# Reading a nanobody interface on a clostridial acetyltransferase

The target was an acetyltransferase from Clostridia, possibly one domain of a larger protein. The site consisted mostly of loops, including the C-terminal tail, with parts of nearby strands and helices.

Target sequence: MSLVIRKIEENDYKDVEILTREAFWNVYKPGCCEHLVVNNIHKDKKSIEDLELVALYDNKIIGHIVCTKGQVKGVDNETFITFGPLSIMPEFQGNGIGSKLISISLQKATRLGYSAVLITGDDNYYTRFGFEPASKYGIHMEGIPVEDEAPFFMVKVLKEGALDNINGYYVFDDCYNVSDDEVDEFDKEFTPKVKEVREGQLF

Starting nanobody (VHH): QVQLQESGGGLVQPGGSLRLSCAASGDTSNIKIIGWYRQSPGKQRELVATILYVFGLYHVYSVKGRFTISRENAKNAWYLQMNSLKPEDTGVYYCHAFDIKKDESWGQGTQVTVSS

Here is the predicted structure of the unmutated complex.
Amino acid sequence: MSLVIRKIEENDYKDVEILTREAFWNVYKPGCCEHLVVNNIHKDKKSIEDLELVALYDNKIIGHIVCTKGQVKGVDNETFITFGPLSIMPEFQGNGIGSKLISISLQKATRLGYSAVLITGDDNYYTRFGFEPASKYGIHMEGIPVEDEAPFFMVKVLKEGALDNINGYYVFDDCYNVSDDEVDEFDKEFTPKVKEVREGQLF
Amino acid sequence: QVQLQESGGGLVQPGGSLRLSCAASGDTSNIKIIGWYRQSPGKQRELVATILYVFGLYHVYSVKGRFTISRENAKNAWYLQMNSLKPEDTGVYYCHAFDIKKDESWGQGTQVTVSS
Repeated sequence: MSLVIRKIEENDYKDVEILTREAFWNVYKPGCCEHLVVNNIHKDKKSIEDLELVALYDNKIIGHIVCTKGQVKGVDNETFITFGPLSIMPEFQGNGIGSKLISISLQKATRLGYSAVLITGDDNYYTRFGFEPASKYGIHMEGIPVEDEAPFFMVKVLKEGALDNINGYYVFDDCYNVSDDEVDEFDKEFTPKVKEVREGQLF
Repeated sequence: QVQLQESGGGLVQPGGSLRLSCAASGDTSNIKIIGWYRQSPGKQRELVATILYVFGLYHVYSVKGRFTISRENAKNAWYLQMNSLKPEDTGVYYCHAFDIKKDESWGQGTQVTVSS
């Protein structure tokens, strides 16, 4: 067994789009949108390259994490980042590969001087890495009432005191905002897959 | 721009139920947040329930456990199921949509009256 984690290279871009599509297909909706998000991140050069990692097994890409910059409205700095999507090929899930990708990226982000990481995700999974609801720090998402705890919207402080005297709305990079029509058009570039309606999908 | 139209309001006795419907038309491809708000006489509009989709994660929020929001994508519609209604639930109920271009759309409102 030979697992390698390394920085992404441009020759990996199509493979990580395929991986992302496989990892998210039919999970949150019939089909998925995250492969277009990855394409936009690369096309628009929004990735923090030193934080973008791939995991390989037998020279095949089976894991990927990408990071982008976001912003708290009214705060003039670029030290807030988001990671995501995080993709692990379904056959390799549950083996700690995602945890390694997260941990390495967080260590690098700390060394590079970033202040905090903001994500949306499963709070049961991410709390082990020190993430907690961003609302605890007065940081909120547009469209969600400030009184909602929003446990899926989480922050990990990388630099002590970085969120002191900061409150307001966090804005993710526009690369994450994709429409159904854009996704359907982009998905034509891939081998057809069957969309399935599953319990718990709302969109 | 998205147009929203509510239906299903009316007069109901305390303890009763109503199901409100919101039909959306126009360009709905950018809608990522949907919800229901209400306005009681002399008060400001307040959130009742919302569904959002952000980065492949769905979040469903309802101010009261008696109220449930749901969505039917095939019909471009969403619903508010209101059970065990109380007089304090009386008001005008509005459906709401927020898209990724930060445009919001509101319906015209539907009256819910809970009275014996």

All structures and binding effects here were computed, not measured. Numbering is sequential along each chain, without an antibody scheme. Mutations always refer to the binder, and "the parent" means the best design at that point.

## Trial 1: p.Leu52Ala

Leu52, in CDR2, rested against target Phe152. Under p.Leu52Ala, predicted affinity rose sharply, and the variant became the parent. Ala52 only grazed target Ile144, so new contacts did not explain the gain. Removing bulk may have let the loop settle closer.

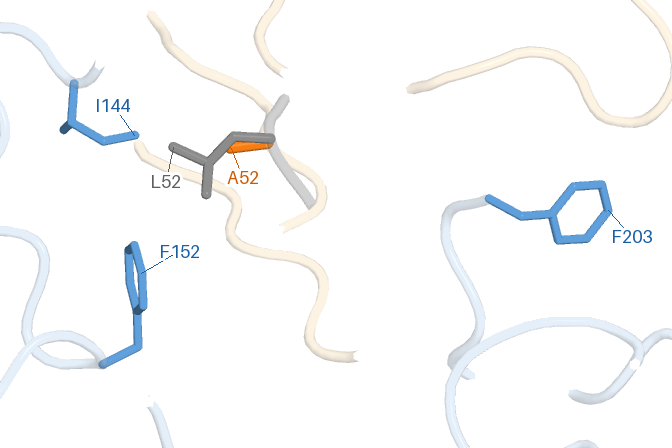
p.Leu52Ala with target Ile144, Phe152 and Phe203, showing the old side chain in gray, the new in orange and the target in blue. Throughout, dashed lines are the polar contacts of just the one model drawn; some don't hold up in repeat predictions, and the text doesn't count them.

## Trial 2: p.Tyr58Trp/p.His59Asn/p.Ile100Val

In CDR2, Tyr58 touched target Leu202, while His59 contacted target Phe152 and hydrogen-bonded to Asp148. CDR3's Ile100 lay against target Asn177 and Val178.

The variant's affinity was estimated to be far below the parent's. The pose shifted: Trp58 added target Tyr28 and Phe203, Asn59 bonded to target Thr120 and Gly121 instead, and Val100 lost target Val178. The bulkier indole may have displaced the binder, though no mutation was isolated.

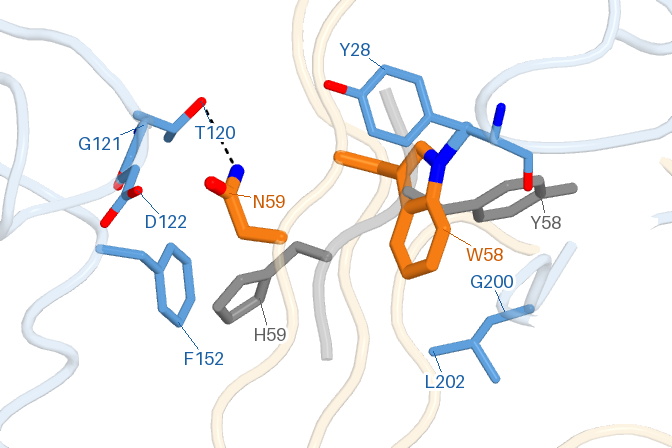
Overlay of p.Tyr58Trp and p.His59Asn near target Tyr28, Thr120, Phe152 and Leu202.

## Trial 3: p.Val54Ser/p.Leu57Trp/p.Lys102Thr

CDR2's Val54 touched target Met141 and Phe152, and Leu57 met target Tyr28, Gly121 and Phe152. CDR3's Lys102 formed a salt bridge with target Glu142.

This variant behaved as a severely compromised binder in the prediction and was dropped. It could not be placed reliably, leaving no contacts to interpret. Lost hydrophobic packing, crowding and lost charge were all plausible causes.

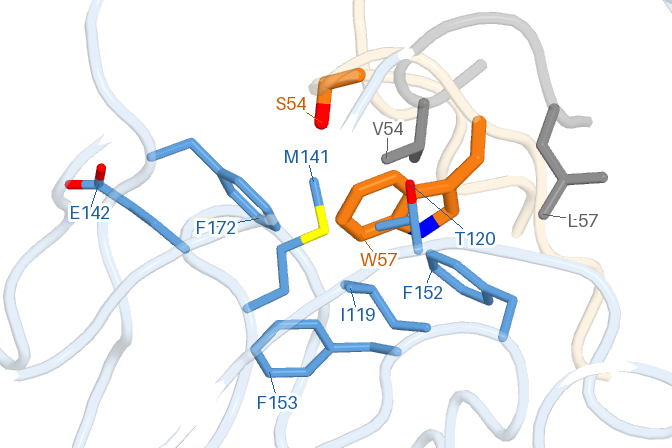
Overlay of p.Val54Ser and p.Leu57Trp near target Thr120, Met141, Phe152 and Phe172.

## Trial 4: p.Phe55Ile/p.Tyr58Gln

CDR2's Phe55 sat among target Thr120, Met141, Phe172 and Tyr176, and Tyr58 touched target Leu202. Applied to the parent, the pair was predicted to favor binding and was carried forward.

Ile55 kept both aromatic partners, reached target Gly84 and made a backbone hydrogen bond to target Thr120. Gln58 bonded to the target backbone at Gly200 and Leu202. A flexible amide probably suited those exposed peptide groups, although either mutation could have driven the gain.

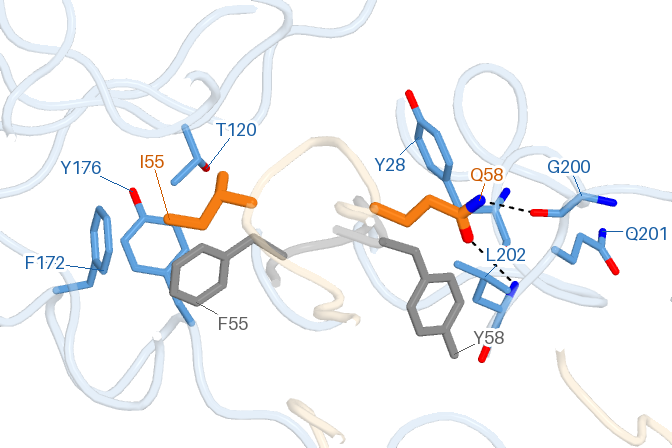
p.Phe55Ile and p.Tyr58Gln with target Thr120, Phe172, Tyr176, Gly200 and Leu202.

## Trial 5: p.Val54Ile/p.Leu57Thr/p.Lys102Arg

Val54 contacted target Thr120, Met141 and Phe152, Leu57 touched target Tyr28, Thr120, Gly121 and Phe152, and Lys102 paired with target Glu142. Under these mutations, computed affinity went up, giving a new parent.

Ile54 met target Met141 and Phe172, while Thr57 merely brushed target Tyr28. Arg102 bridged target Glu142 and Asp174 and bonded to the Phe172 backbone. Guanidinium can engage several acceptors at once, which may have contributed.

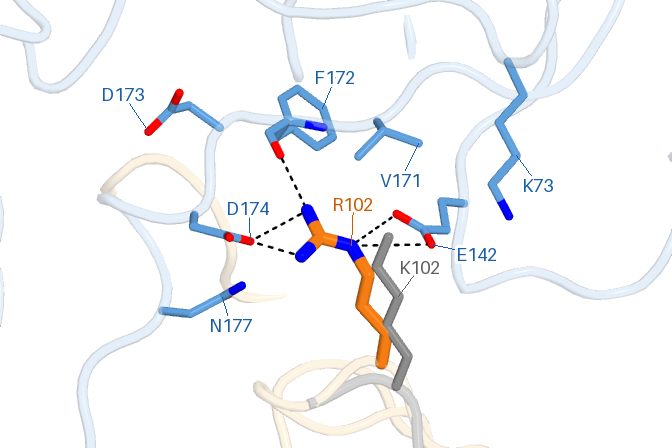
p.Lys102Arg with target Glu142, Phe172 and Asp174.

## Trial 6: p.Lys32Glu/p.Phe98Tyr

CDR1's Lys32 lightly touched target Tyr176, Asn177 and Phe203, and CDR3's Phe98 covered target Glu142 and Gly143. The variant's affinity was estimated to be much lower than the parent's.

Tyr98 kept the same partners and Glu32 remained peripheral, although binder Thr50 and Ala52 lost target Phe152. Reversing a charge near an acidic surface may have hurt, but the hydroxyl could not be excluded.

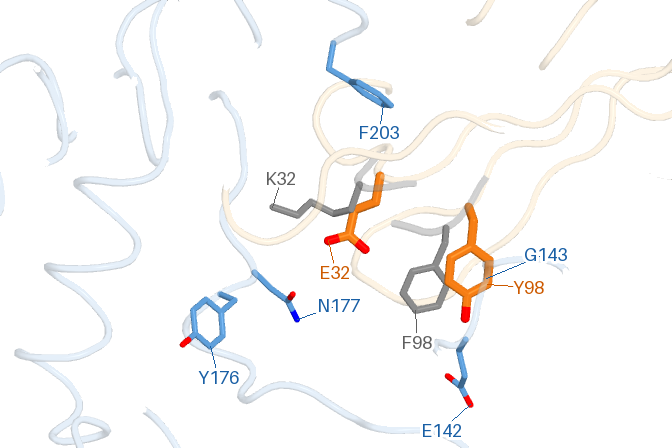
p.Lys32Glu and p.Phe98Tyr with target Glu142, Gly143, Asn177 and Phe203.

## Trial 7: p.His96Arg/p.Phe98Asn/p.Ile100Leu

In CDR3, His96 touched target Pro145, and Phe98 covered target Glu142 and Gly143. Ile100 contacted target Asn177 and Ser179, with a backbone hydrogen bond to the former.

The variant behaved as a weaker predicted binder and was set aside. In a shifted pose, Arg96 and Asn98 made only glancing contacts, and Leu100 lost the hydrogen bond. The polar replacements probably covered the target loop less well.

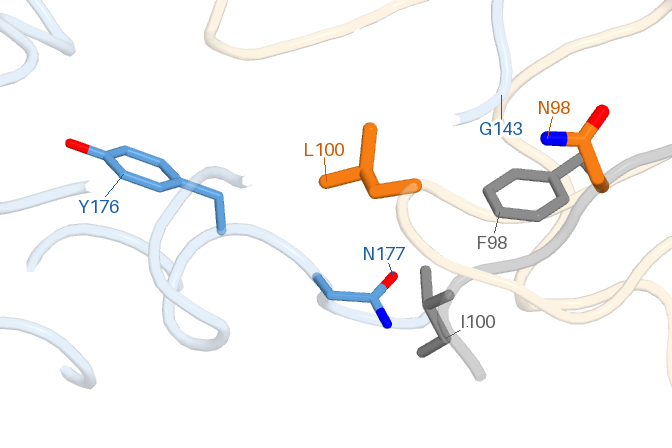
Overlay of p.Phe98Asn and p.Ile100Leu near target Gly143, Tyr176 and Asn177.

## Trial 8: p.His59Leu

His59 now hydrogen-bonded to target Thr120 and also touched Gly121 and Phe152. Applied to the parent, p.His59Leu was about neutral for predicted binding, so histidine stayed. Leu59 still contacted target Thr120 and Phe152, suggesting that filling this space could make up for the missing hydrogen bond.

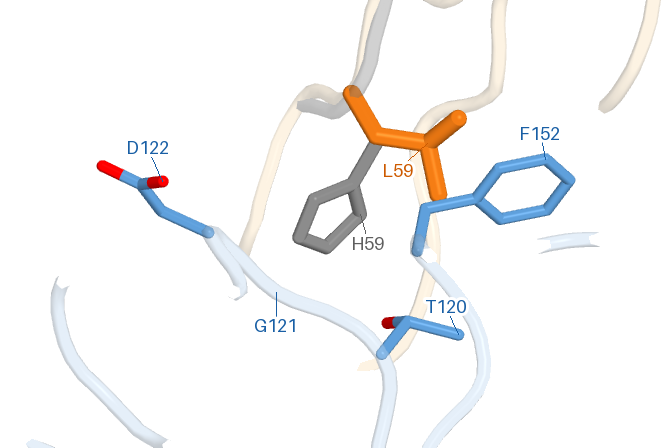
p.His59Leu with target Thr120, Gly121 and Phe152.

## Trial 9: p.Ile33Phe/p.Ile51Ser/p.Phe98Gly

CDR1's Ile33 touched target Gly143, CDR2's Ile51 lay against target Leu202 and Phe203, and Phe98 covered target Glu142 and Gly143. Under these mutations, modelled affinity fell, and the parent stood.

Phe33 added target Met141 and Ile144, but Ser51 lost target Leu202 and Gly98 made no lasting contact. The new ring apparently could not offset the lost hydrophobic surface.

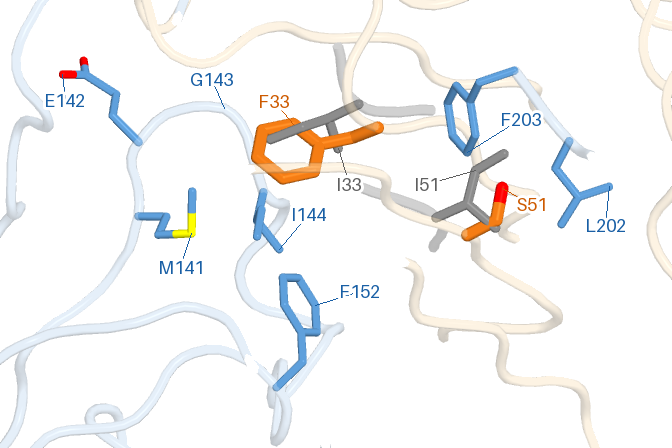
p.Ile33Phe and p.Ile51Ser with target Met141, Gly143, Ile144, Leu202 and Phe203.

## Trial 10: p.Tyr53Leu/p.Lys101Tyr

CDR2's Tyr53 contacted target Tyr28, Lys29, Cys33 and Phe203 and hydrogen-bonded to Glu34. CDR3's Lys101 had no consistent partner. The variant's affinity was estimated to be higher than the parent's, and it took over.

Leu53 kept only target Tyr28 and Phe203, while Tyr101 skimmed target Ser179. These contacts did not readily explain the gain, though binder Tyr37 also picked up target Ile144.

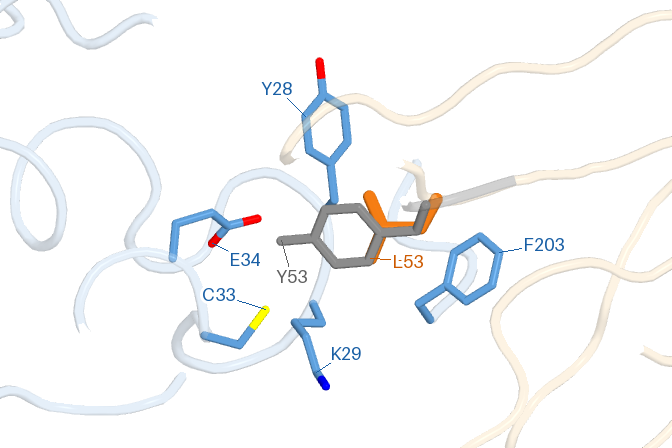
p.Tyr53Leu with target Tyr28, Glu34 and Phe203.

## Trial 11: p.Leu53Asp/p.Thr57Ile/p.Arg102Asn

Leu53 touched target Tyr28 and Phe203, Thr57 brushed target Tyr28, and Arg102 bridged target Glu142 and Asp174. The variant behaved as a far poorer predicted binder and was discarded.

Ile57 gained firmer contact with target Tyr28, but Asp53 lost it, and Asn102 managed only a hydrogen bond to target Glu142. Losing the salt bridges and placing a carboxylate against an aromatic ring probably both cost something.

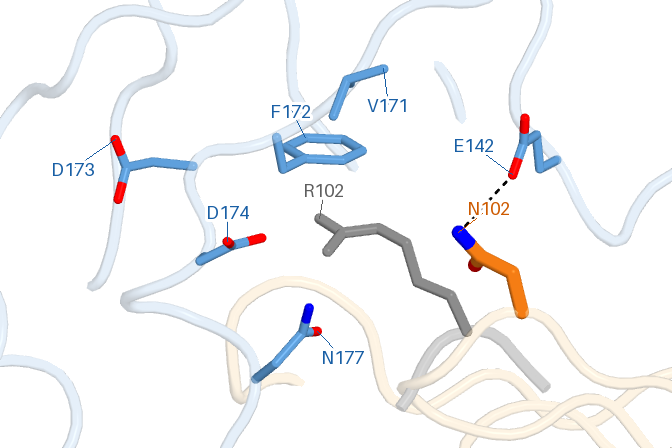
p.Arg102Asn with target Glu142, Phe172 and Asp174.

## Trial 12: p.Ser29Gly/p.Asn30Asp

In CDR1, Ser29 grazed target Asp180, and Asn30 grazed target Ser179 and Asp180. Applied to the parent, the pair left predicted binding roughly unchanged and was not retained. Both replacements remained marginal contacts, suggesting a tolerant rim.

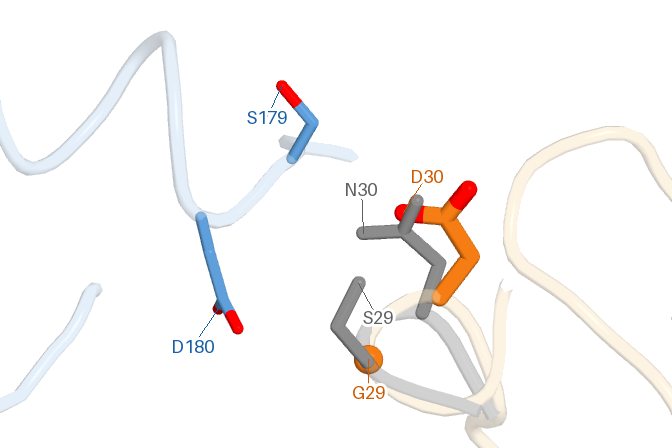
p.Ser29Gly and p.Asn30Asp with target Ser179 and Asp180.

## Trial 13: p.Ile55Arg/p.Phe98Leu

Ile55 nestled among target Gly84, Phe172 and Tyr176, and Phe98 covered target Glu142 and Gly143. Under this pair, predicted affinity dropped steeply, so the parent remained.

Arg55 hydrogen-bonded to target Thr120 and the Phe83 backbone but found no salt bridge. Leu98 scarcely reached target Gly143. Burying an unpaired charge, losing the ring, or both probably outweighed the new bonds.

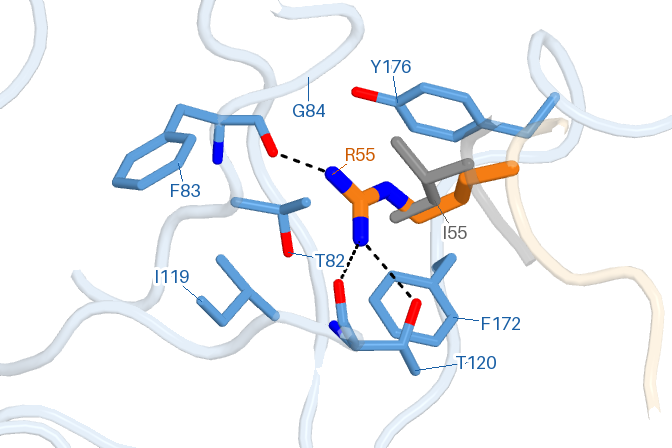
p.Ile55Arg with target Phe83, Thr120, Phe172 and Tyr176.

## Trial 14: p.Ile31Thr/p.His59Tyr

CDR1's Ile31 just reached target Phe203, while His59 engaged target Thr120, Gly121 and Phe152. The variant's affinity was estimated to be far lower than the parent's.

The pose moved, leaving Thr31 without a stable partner and Tyr59 only skimming target Pro151. Tyrosine may have been too large for a space that accepted histidine and leucine, although its effect was not isolated.

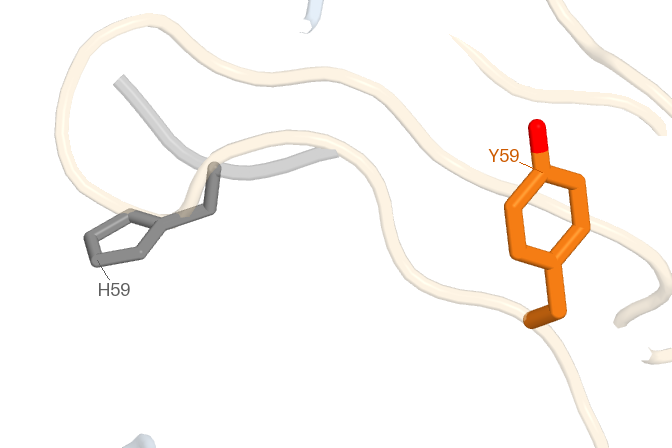
Overlay of p.His59Tyr, with no target residue near enough to draw.

## Trial 15: p.Ile31Glu/p.Ile100Pro

Ile31 grazed target Phe203. Ile100 lay along target Asn177, Val178 and Ser179, its backbone bonding to Asn177. The variant behaved as a badly compromised predicted binder and was rejected.

No dependable placement emerged. Proline lacks a backbone NH and may have disrupted that bond, while Glu31 added negative charge near an acidic surface.

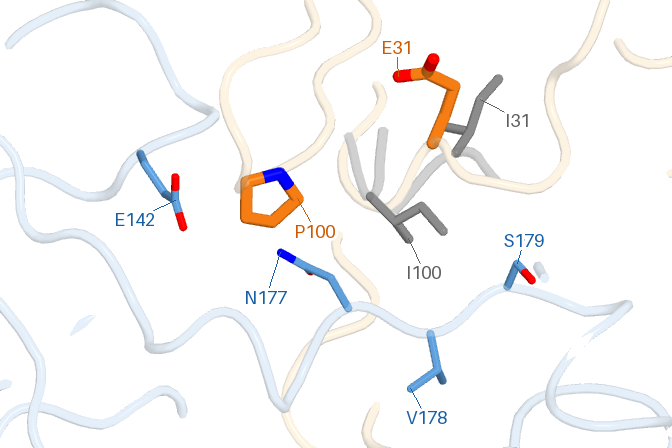
Overlay of p.Ile31Glu and p.Ile100Pro near target Glu142, Asn177, Val178 and Ser179.

## What the target favored

The best design came from trial 10 and carried p.Leu52Ala/p.Tyr53Leu/p.Val54Ile/p.Phe55Ile/p.Leu57Thr/p.Tyr58Gln/p.Lys101Tyr/p.Lys102Arg. Its interface was modelled confidently, and its predicted binding was far better than the starting design's.

Final sequence: QVQLQESGGGLVQPGGSLRLSCAASGDTSNIKIIGWYRQSPGKQRELVATIALIIGTQHVYSVKGRFTISRENAKNAWYLQMNSLKPEDTGVYYCHAFDIYRDESWGQGTQVTVSS

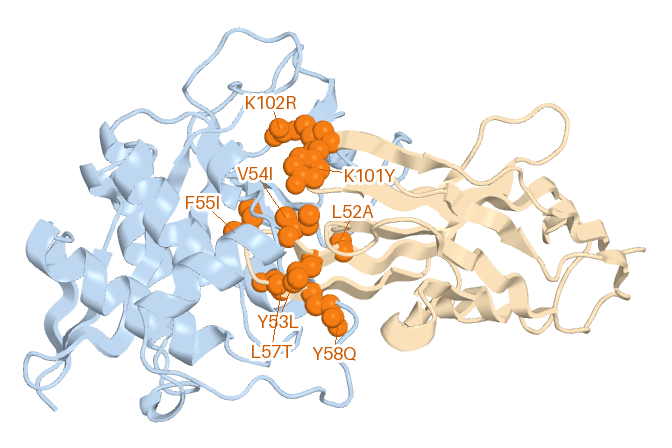
The final complex, with the target pale blue, the binder pale orange and mutated side chains as orange spheres.

The predictions favored a compact, largely aliphatic CDR2. Alanine at 52 was the only gain traced to a single mutation, so the other preferences were less certain. Ile51 and Leu53 met target Phe203, while Ile54 and Ile55 fitted the patch around target Met141, Phe172 and Tyr176. Gln58 bonded to the target's tail, and position 59 accepted histidine or leucine against target Phe152.

In CDR3, the predictions favored Phe98 over target Gly143, Ile100 along target Asn177, and Arg102 between target Glu142 and Asp174. Framework Tyr37 and Leu47 added contacts around target Ile144.

They disfavored combinations that put charges at binder positions 53 or 55, acids at 31 or 32, or larger rings at 57 to 59, or that replaced Phe98 or Ile100 or removed the positive charge at 102.